# Side-chain chemistry at the interface of a minibinder and an ABC transporter ATPase

The target was an ABC transporter ATPase from unclassified Flavobacteriaceae, or possibly one domain of it.

Target sequence: MVVPFSQLPDHSRIWIYPSSRRFTDSEMVQLQSDIEQFLTDWTAHGASLSAGYCIPHQQFIVFSLDEANQQATGCSIDKSVHFIQALEQSLSVRLLDKMNVHYSQDGTIQVVDLKVFKKMSKSGQVLPSTTVFNHLVTTKAEFESHWETSADQSWHSRYF

Starting binder: MEIVKEMARRLLKYPGFDLKRFKDVVGDDEEEALILILNYLPDEMSIEEIRRNFKELFRYIKSQ

A model of the two together, with the target as the first chain:
């Protein structure tokens, strides 16, 4: 069943699909409807399955699933990726590109290729204190404490 | 080798993964390659299993 994201326990699994651009307000309305329908269908075969979502900054699609009691599940990662691919087509955005860096500068989220981020770190355009988005987090607890953090507190620290 | 080929197949089938771009970005930097592969594979395998097989996986992928 679908529950508010805040009600999922700390051990809940996280998937993050970072967008290449910020979603418009009208796109947010449609996304919320489509995601709620997807999560309803995705958890339909598991009576003890709970799923939620959030869309931080109108730019990151975050799914969370409580897997604590999954003895047999119809949940498929392939199905979630296929849903995200459909969103990419309908919104004309990228959501599955894991070789970009999302970081915050002057109150806005920037998206650059990792090679560009590395050059920016060498030239001082981004700093160890720069806010970055660490997409390696896998649990709700990690997402809440380590996802949006300074570069020096994330795997990005190796570039400084 | 069979687990490494399976890992490679799962990585290469991921919709957002581009092998040529991956090779260009990481070059021979094993630690960077591991970090990026962990973004793609953790749902399909444990992080420990990926780390254990990583050097062979990276070598295999670079030969593709």
């Amino acid at each position: 069943m679908v529950v508010p994201f805040s009600q999922l326990p700390d051990h809940s699994r996280i998937w993050i699909y970072p967008s290449s651009r910020r979603f418009t307000d009208s796109e947010m309305v449609q996304l919320q409807s489509d995601i709620e329908q997807f999560l309803t269908d995705w958890t339909a075969h598991g009576a003890s399955l709970s799923a939620g979502y959030c869309i931080p900054h109108q730019q990151f699609i975050v799914f969370s699933l409580d897997e604590a009691n999954q003895q047999a599940t119809g949940c498929s990662i392939d199905k979630s990726v296929h849903f995200i691919q459909a969103l990419e087509q309908s919104l004309s955005v990228r959501l599955l590109d894991k070789m970009n860096v999302h970081y915050s500068q002057d109150g806005t989220i920037q998206v650059v290729d990792l090679k560009v981020f590395k050059k920016m770190s060498k030239s001082g355009q981004v700093l160890p204190s720069t806010t970055v988005f660490n997409h390696l987090v896998t649990t709700k607890a990690e997402f809440e404490s380590h996802w949006e953090t300074s570069a020096d507190q994330s795997w990005h620290s190796r570039y400084f | 080798m069979e687990i490494v080929k399976e890992m490679a197949r799962r990585l290469l089938k991921y919709p957002g993964f581009d092998l040529k771009r991956f090779k260009d970005v990481v070059g021979d930097d094993e630690e960077e390659a591991l970090i990026l592969i962990l973004n793609y594979l953790p749902d399909e395998m444990s992080i420990e299993e990926i780390r254990r097989n990583f050097k062979e996986l990276f070598r295999y992928i670079k030969s593709q």

All structures and binding outcomes here were computed, and none was measured by experiment.

## Helix 3 opposite target Arg158 and Lys98

Between p.Glu31Tyr and the parent sequence, initially the starting binder, the predicted advantage lay heavily with the parent. Binder Glu31 had packed against target Arg158 and formed a salt bridge with it. The mutant could not be placed reliably on the target, so a poor fit of the bulky, neutral ring was only a guess at the cause.

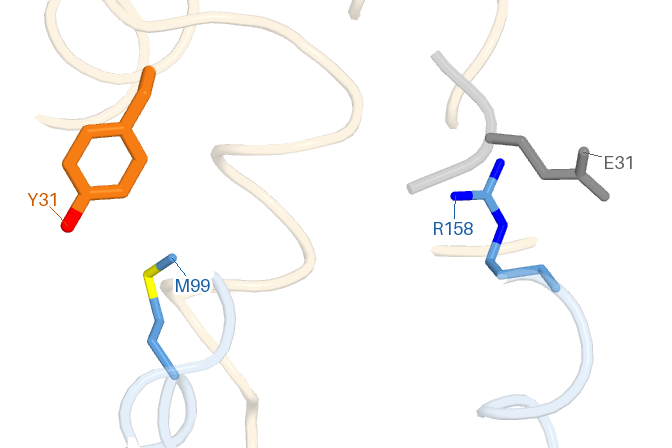
The p.Glu31Tyr mutant laid onto the parent's pose, with the old side chain gray, the new one orange and target Met99 and Arg158 blue. The close-ups each come from a single predicted structure, whose polar contacts are dashed; only those that persist from model to model count as bonds in the text.

With p.Glu32Arg applied, predicted binding was greatly reduced. Binder Glu32 had formed a salt bridge with target Lys118 and a hydrogen bond with target Tyr159. Arginine made neither and, though touching target Leu114, brought positive charge close to target Lys118 and Arg158, which probably repelled it.

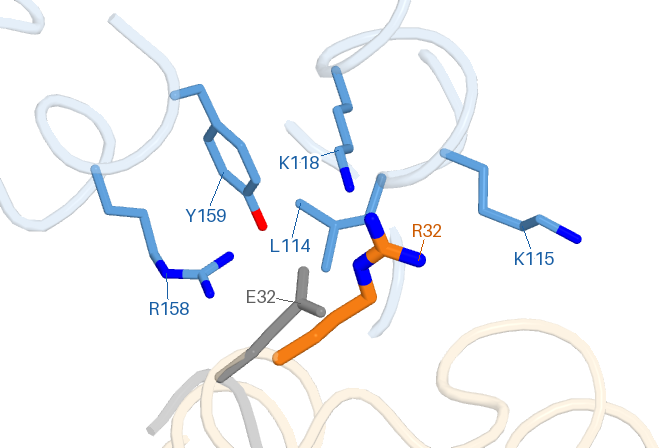
The p.Glu32Arg edit with target Leu114, Lys118, Arg158 and Tyr159.

Judged against the parent sequence, the modelled hold of p.Tyr40Trp was neither firmer nor looser. Tryptophan still packed against target Lys98 and also reached target Met99, perhaps offsetting the loss of tyrosine's hydrogen bond to the Lys98 backbone.

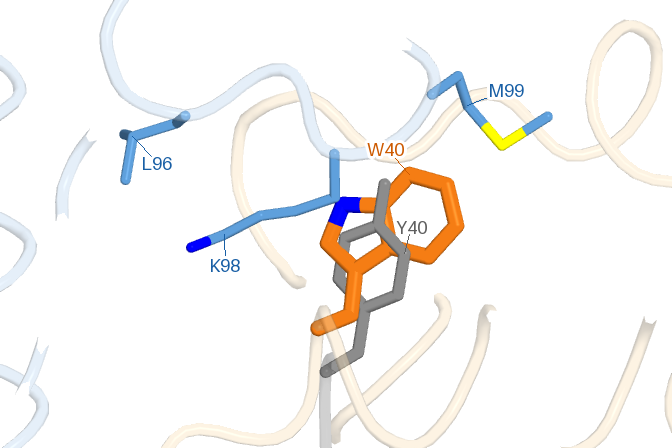
The p.Tyr40Trp edit with target Leu96, Lys98 and Met99.

## Helix 2 opposite target Met99 and Leu114

The p.Val25Ile mutant was predicted to be the stronger binder and became the parent sequence. Like valine, isoleucine lay against target Met99 and Leu114 while its backbone hydrogen-bonded to target Lys118, although contact with target Lys115 lapsed. Binder Phe17 now also reached Met99, suggesting that the extra carbon encouraged closer packing around this hydrophobic patch.

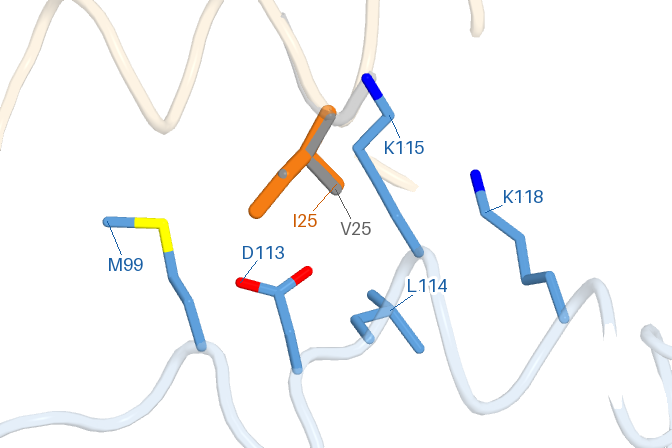
The p.Val25Ile edit with target Met99, Leu114, Lys115 and Lys118.

Once p.Ile25Met was introduced, expected binding became neither tighter nor weaker, and Ile25 stayed. The flexible methionine covered target Met99, Leu114 and Lys115, but the backbone hydrogen bond to target Lys118 disappeared. Continued hydrophobic coverage apparently sufficed.

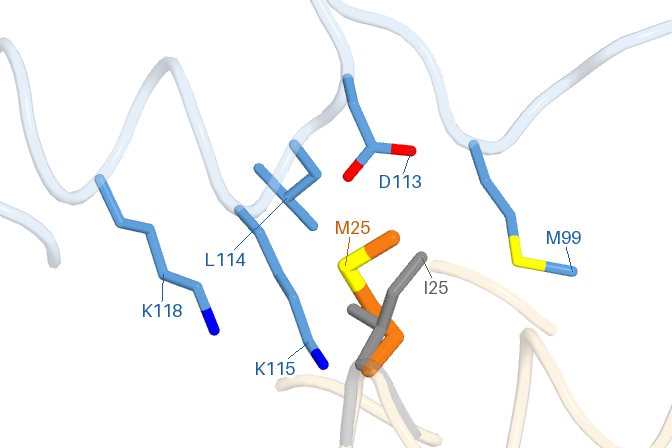
The p.Ile25Met edit with target Met99, Leu114, Lys115 and Lys118.

## Along helix 3 and the adjoining loop

Comparing p.Asn39Leu with the parent sequence gave a predicted advantage to the mutant, and the edit was carried forward. Binder Asn39 had touched target Lys98 and Leu136, with a hydrogen bond from its backbone to Lys98. Leucine gave up that bond, kept both packing contacts and added target His135. A nonpolar side chain probably suited the surface around Leu136 better than an amide.

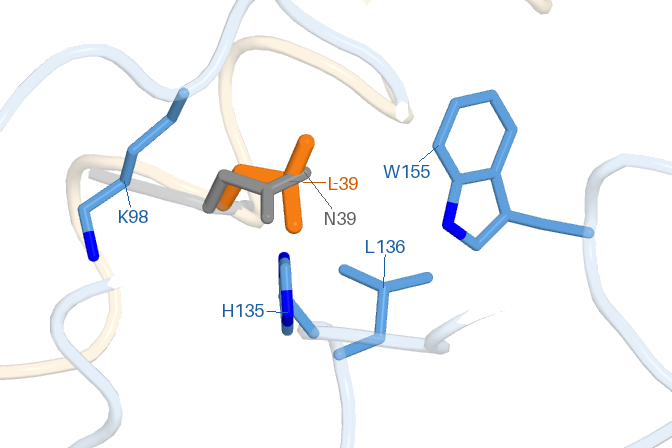
The p.Asn39Leu edit with target Lys98, His135, Leu136 and Trp155.

With p.Glu32Trp in place, computed binding was reduced. The indole lay against target Trp155, Arg158 and Tyr159, but glutamate's salt bridge to target Lys118 and hydrogen bond to Tyr159 were gone. Aromatic packing seemed a poor substitute for an acid in this basic region.

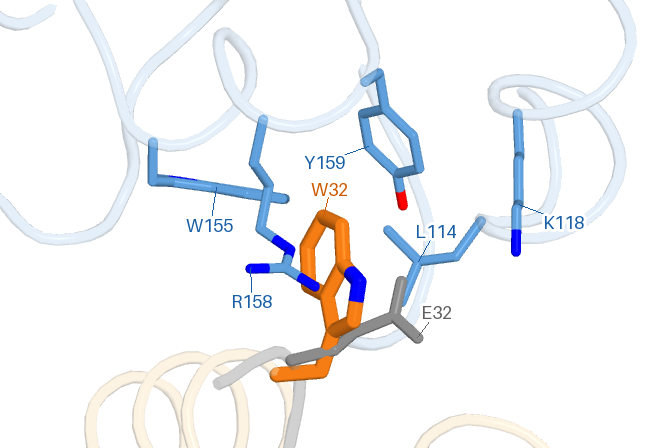
The p.Glu32Trp edit with target Lys118, Trp155, Arg158 and Tyr159.

The predicted hold of the loop mutant p.Glu44Asp matched that of the parent sequence. Binder Glu44 had sat near the similarly charged target Asp78, whereas the shorter aspartate only grazed target Ile77. Any relief of repulsion was apparently too small to matter.

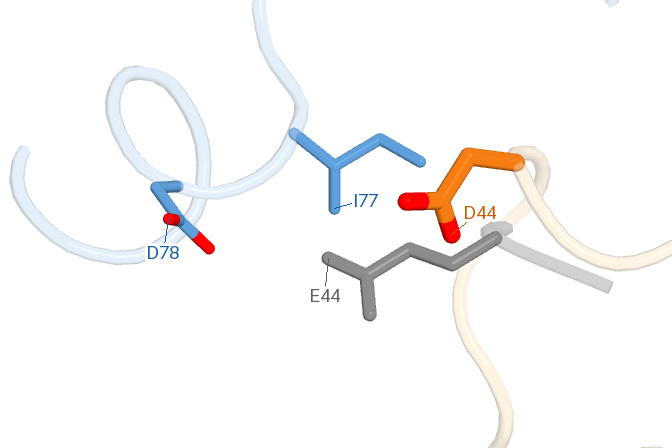
The p.Glu44Asp edit with target Ile77 and Asp78.

Built from the same parent, p.Pro42Lys was the stronger binder in the prediction and became the new parent sequence. At the end of helix 3, binder Pro42 had scarcely reached target Arg13. Lysine hydrogen-bonded through its backbone to Arg13, packed against target Leu136, and donated hydrogen bonds to the backbone of target His135 and Val137. Binder Asp43 also gained a salt bridge with target Lys98 while losing a hydrogen bond to target Trp15. The benefit plausibly came from lysine's reach and its amino group, a natural partner for backbone carbonyls.

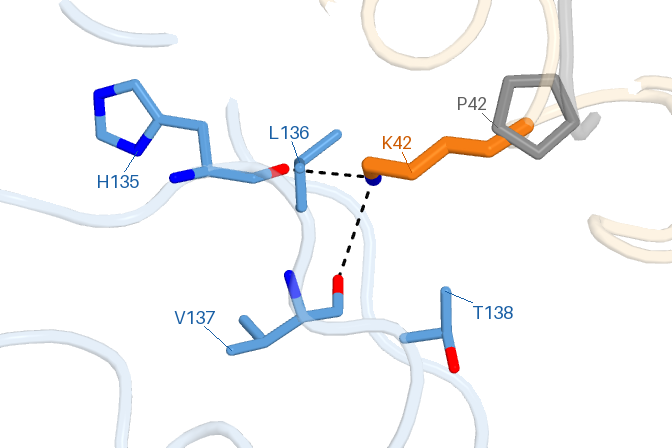
The p.Pro42Lys edit with target His135, Leu136, Val137 and Thr138.

## The hydrophobic patch and its charged border

Once p.Leu36Ile was made in helix 3, the binder was predicted to be neither tighter nor weaker. Both isomers contacted target Met99 and Leu114, so the position of the branch seemed unimportant.

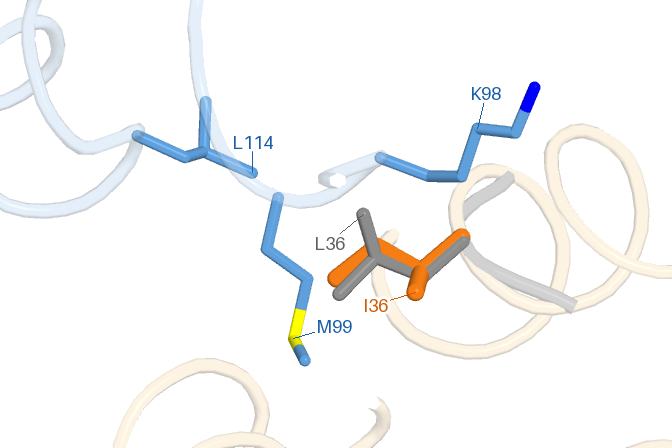
The p.Leu36Ile edit with target Lys98, Met99 and Leu114.

Between the helix 2 mutant p.Phe22Val and the parent sequence, the computed advantage went to the parent. Valine still touched target Met99, but binder Phe17 lost contact with that residue and binder Arg21 lost its hydrogen bond to the Met99 backbone. Binder Asp24 also stopped packing against target Lys115. The large ring may have held its neighbours in position.

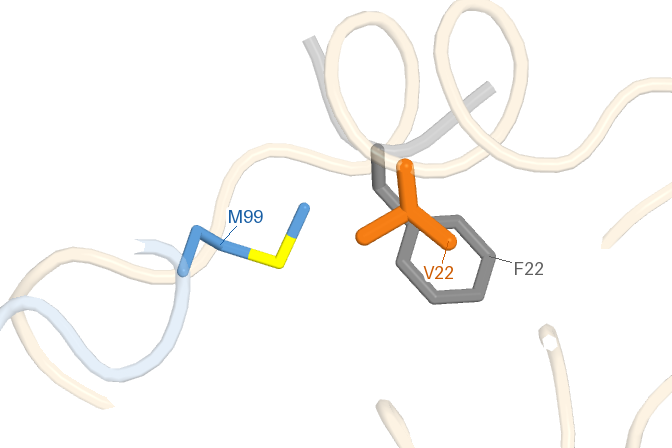
The p.Phe22Val edit with target Met99.

With p.Glu32Asp applied, binding was predicted to be maintained. Aspartate preserved the parent's salt bridges to target Lys118 and Arg158 and its hydrogen bond to target Tyr159. Together with the arginine and tryptophan mutants, this suggested that negative charge mattered more here than length.

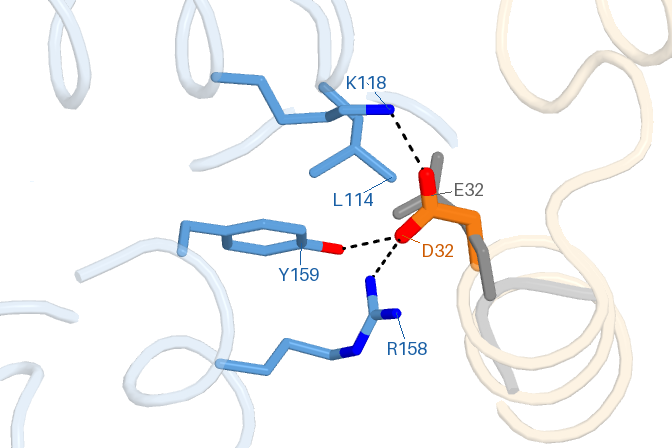
The p.Glu32Asp edit with target Leu114, Lys118, Arg158 and Tyr159.

Relative to the parent sequence, p.Phe22Ile had a looser modelled hold. Isoleucine retained contact with target Met99, yet binder Phe17, Arg21 and Asp24 suffered the same losses as with valine. Hydrophobicity alone apparently could not replace the ring's size and shape. Because the Arg21 and Asp24 losses also occurred in tolerated mutants, the Phe17 contact was the more telling one.

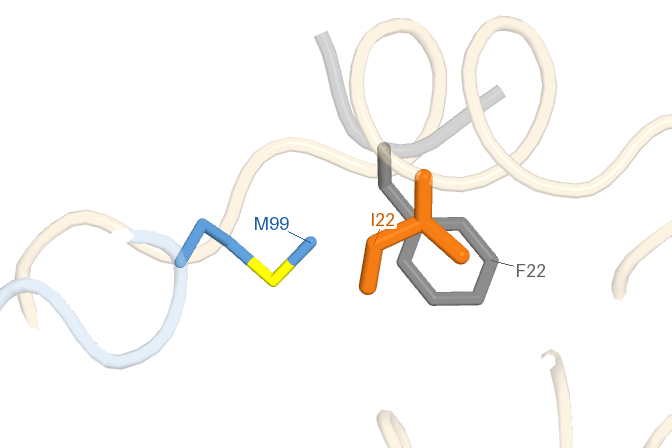
The p.Phe22Ile edit with target Met99.

The p.Glu31Asp mutant was expected to bind neither more strongly nor more weakly than its parent. The shorter acid only brushed target Arg158, without glutamate's salt bridge. Loss of that bridge alone was therefore unlikely to explain the earlier tyrosine result.

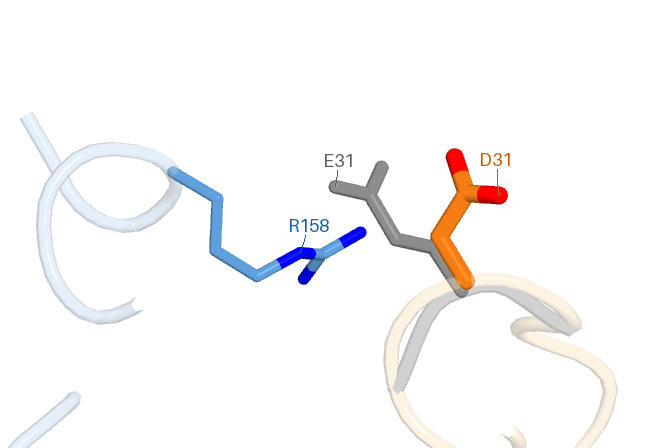
The p.Glu31Asp edit with target Arg158.

Introducing p.Leu36Gln left predicted binding about as tight as before. Leucine's packing against target Met99 and Leu114 gave way to glancing contacts, while binder Leu39 gained contact with target Trp155. The contacts did not clearly explain this tolerance.

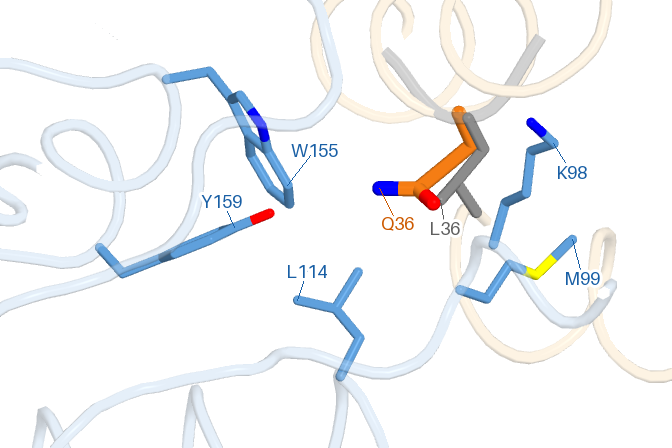
The p.Leu36Gln edit with target Lys98, Met99, Leu114, Trp155 and Tyr159.

For p.Tyr40Val against the parent sequence, the prediction was a tie. Valine still lay against target Lys98 but lost the hydrogen bond to its backbone and the contact with target Met99. Neither the ring nor its hydroxyl appeared essential.

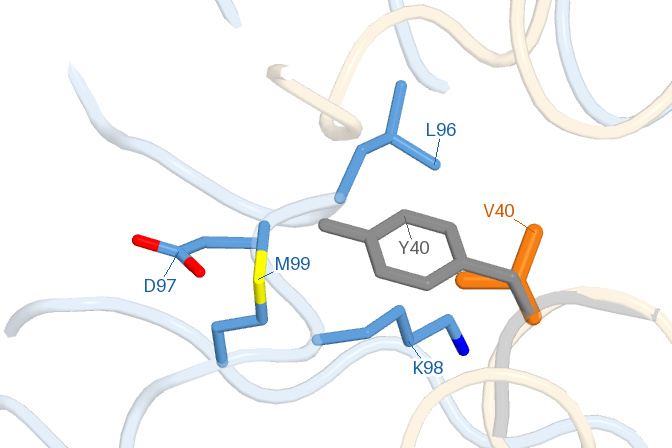
The p.Tyr40Val edit with target Leu96, Asp97, Lys98 and Met99.

With p.Ile35Ala in helix 3, computed binding was maintained. Even alanine's methyl group reached target Trp155, so isoleucine's additional bulk seemed to contribute little.

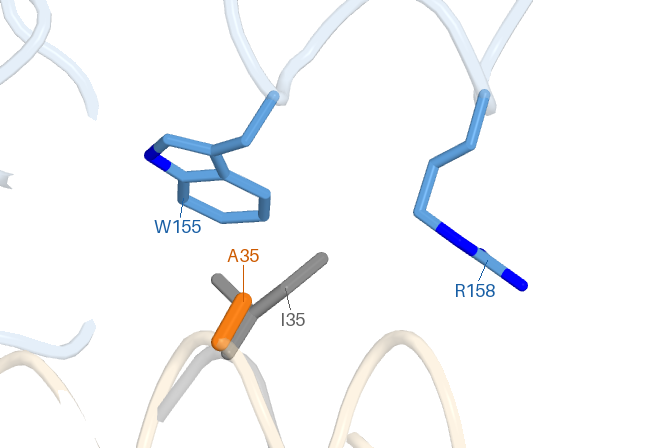
The p.Ile35Ala edit with target Trp155 and Arg158.

## The loop before helix 2

Judged against the parent sequence, the predicted hold of p.Pro15Leu was looser. Binder Pro15 had rested against target Val81, Gln85 and Leu96, whereas leucine found no consistent partner. Binder Tyr14 also shifted from target Leu96 and Lys98 to Val81. Proline's rigid ring probably kept the loop in a shape that fitted this surface.

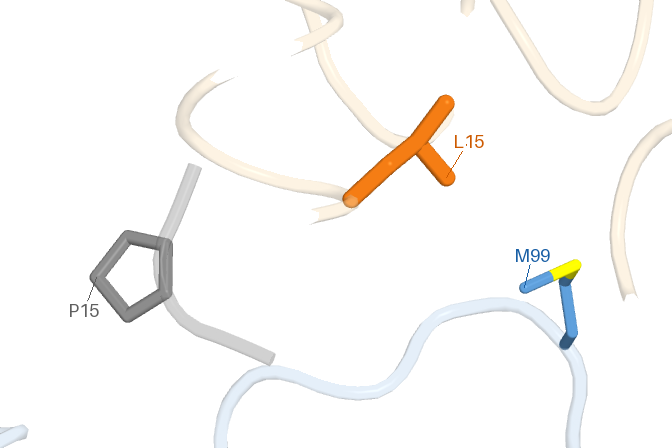
The p.Pro15Leu edit with target Met99, the parent binder laid onto the mutant's pose.

## The whole interface

The best design carried p.Val25Ile/p.Asn39Leu/p.Pro42Lys. Its interface was modelled with confidence, and its predicted binding was far better than that of the starting binder.

Final binder: MEIVKEMARRLLKYPGFDLKRFKDIVGDDEEEALILILLYLKDEMSIEEIRRNFKELFRYIKSQ

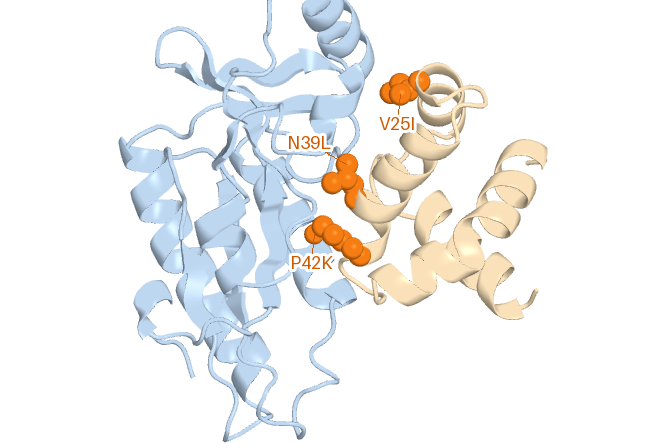
The final complex, with the target pale blue, the binder pale orange and the side chains changed by p.Val25Ile/p.Asn39Leu/p.Pro42Lys as orange spheres.

The predictions favored hydrophobic cover for target Met99 and Leu114, with phenylalanine at binder position 22 and isoleucine or methionine at 25. Along target His135 to Val137, they favored leucine at binder position 39 and a long hydrogen-bond donor, lysine, at 42. They also favored proline at binder position 15 and an acid of either length at 32, facing target Lys118, Arg158 and Tyr159. Binder Arg21, Asp24, Asp29 and Asp43 supplied further salt bridges, although no edit tested them directly.

Binder positions 35, 36, 40 and 44 tolerated the replacements tried, without predicted gain. The changes to avoid in the binder were a positive or bulky aromatic residue at 32, tyrosine in place of an acid at 31, smaller branched side chains at 22, and leucine in place of the loop proline at 15.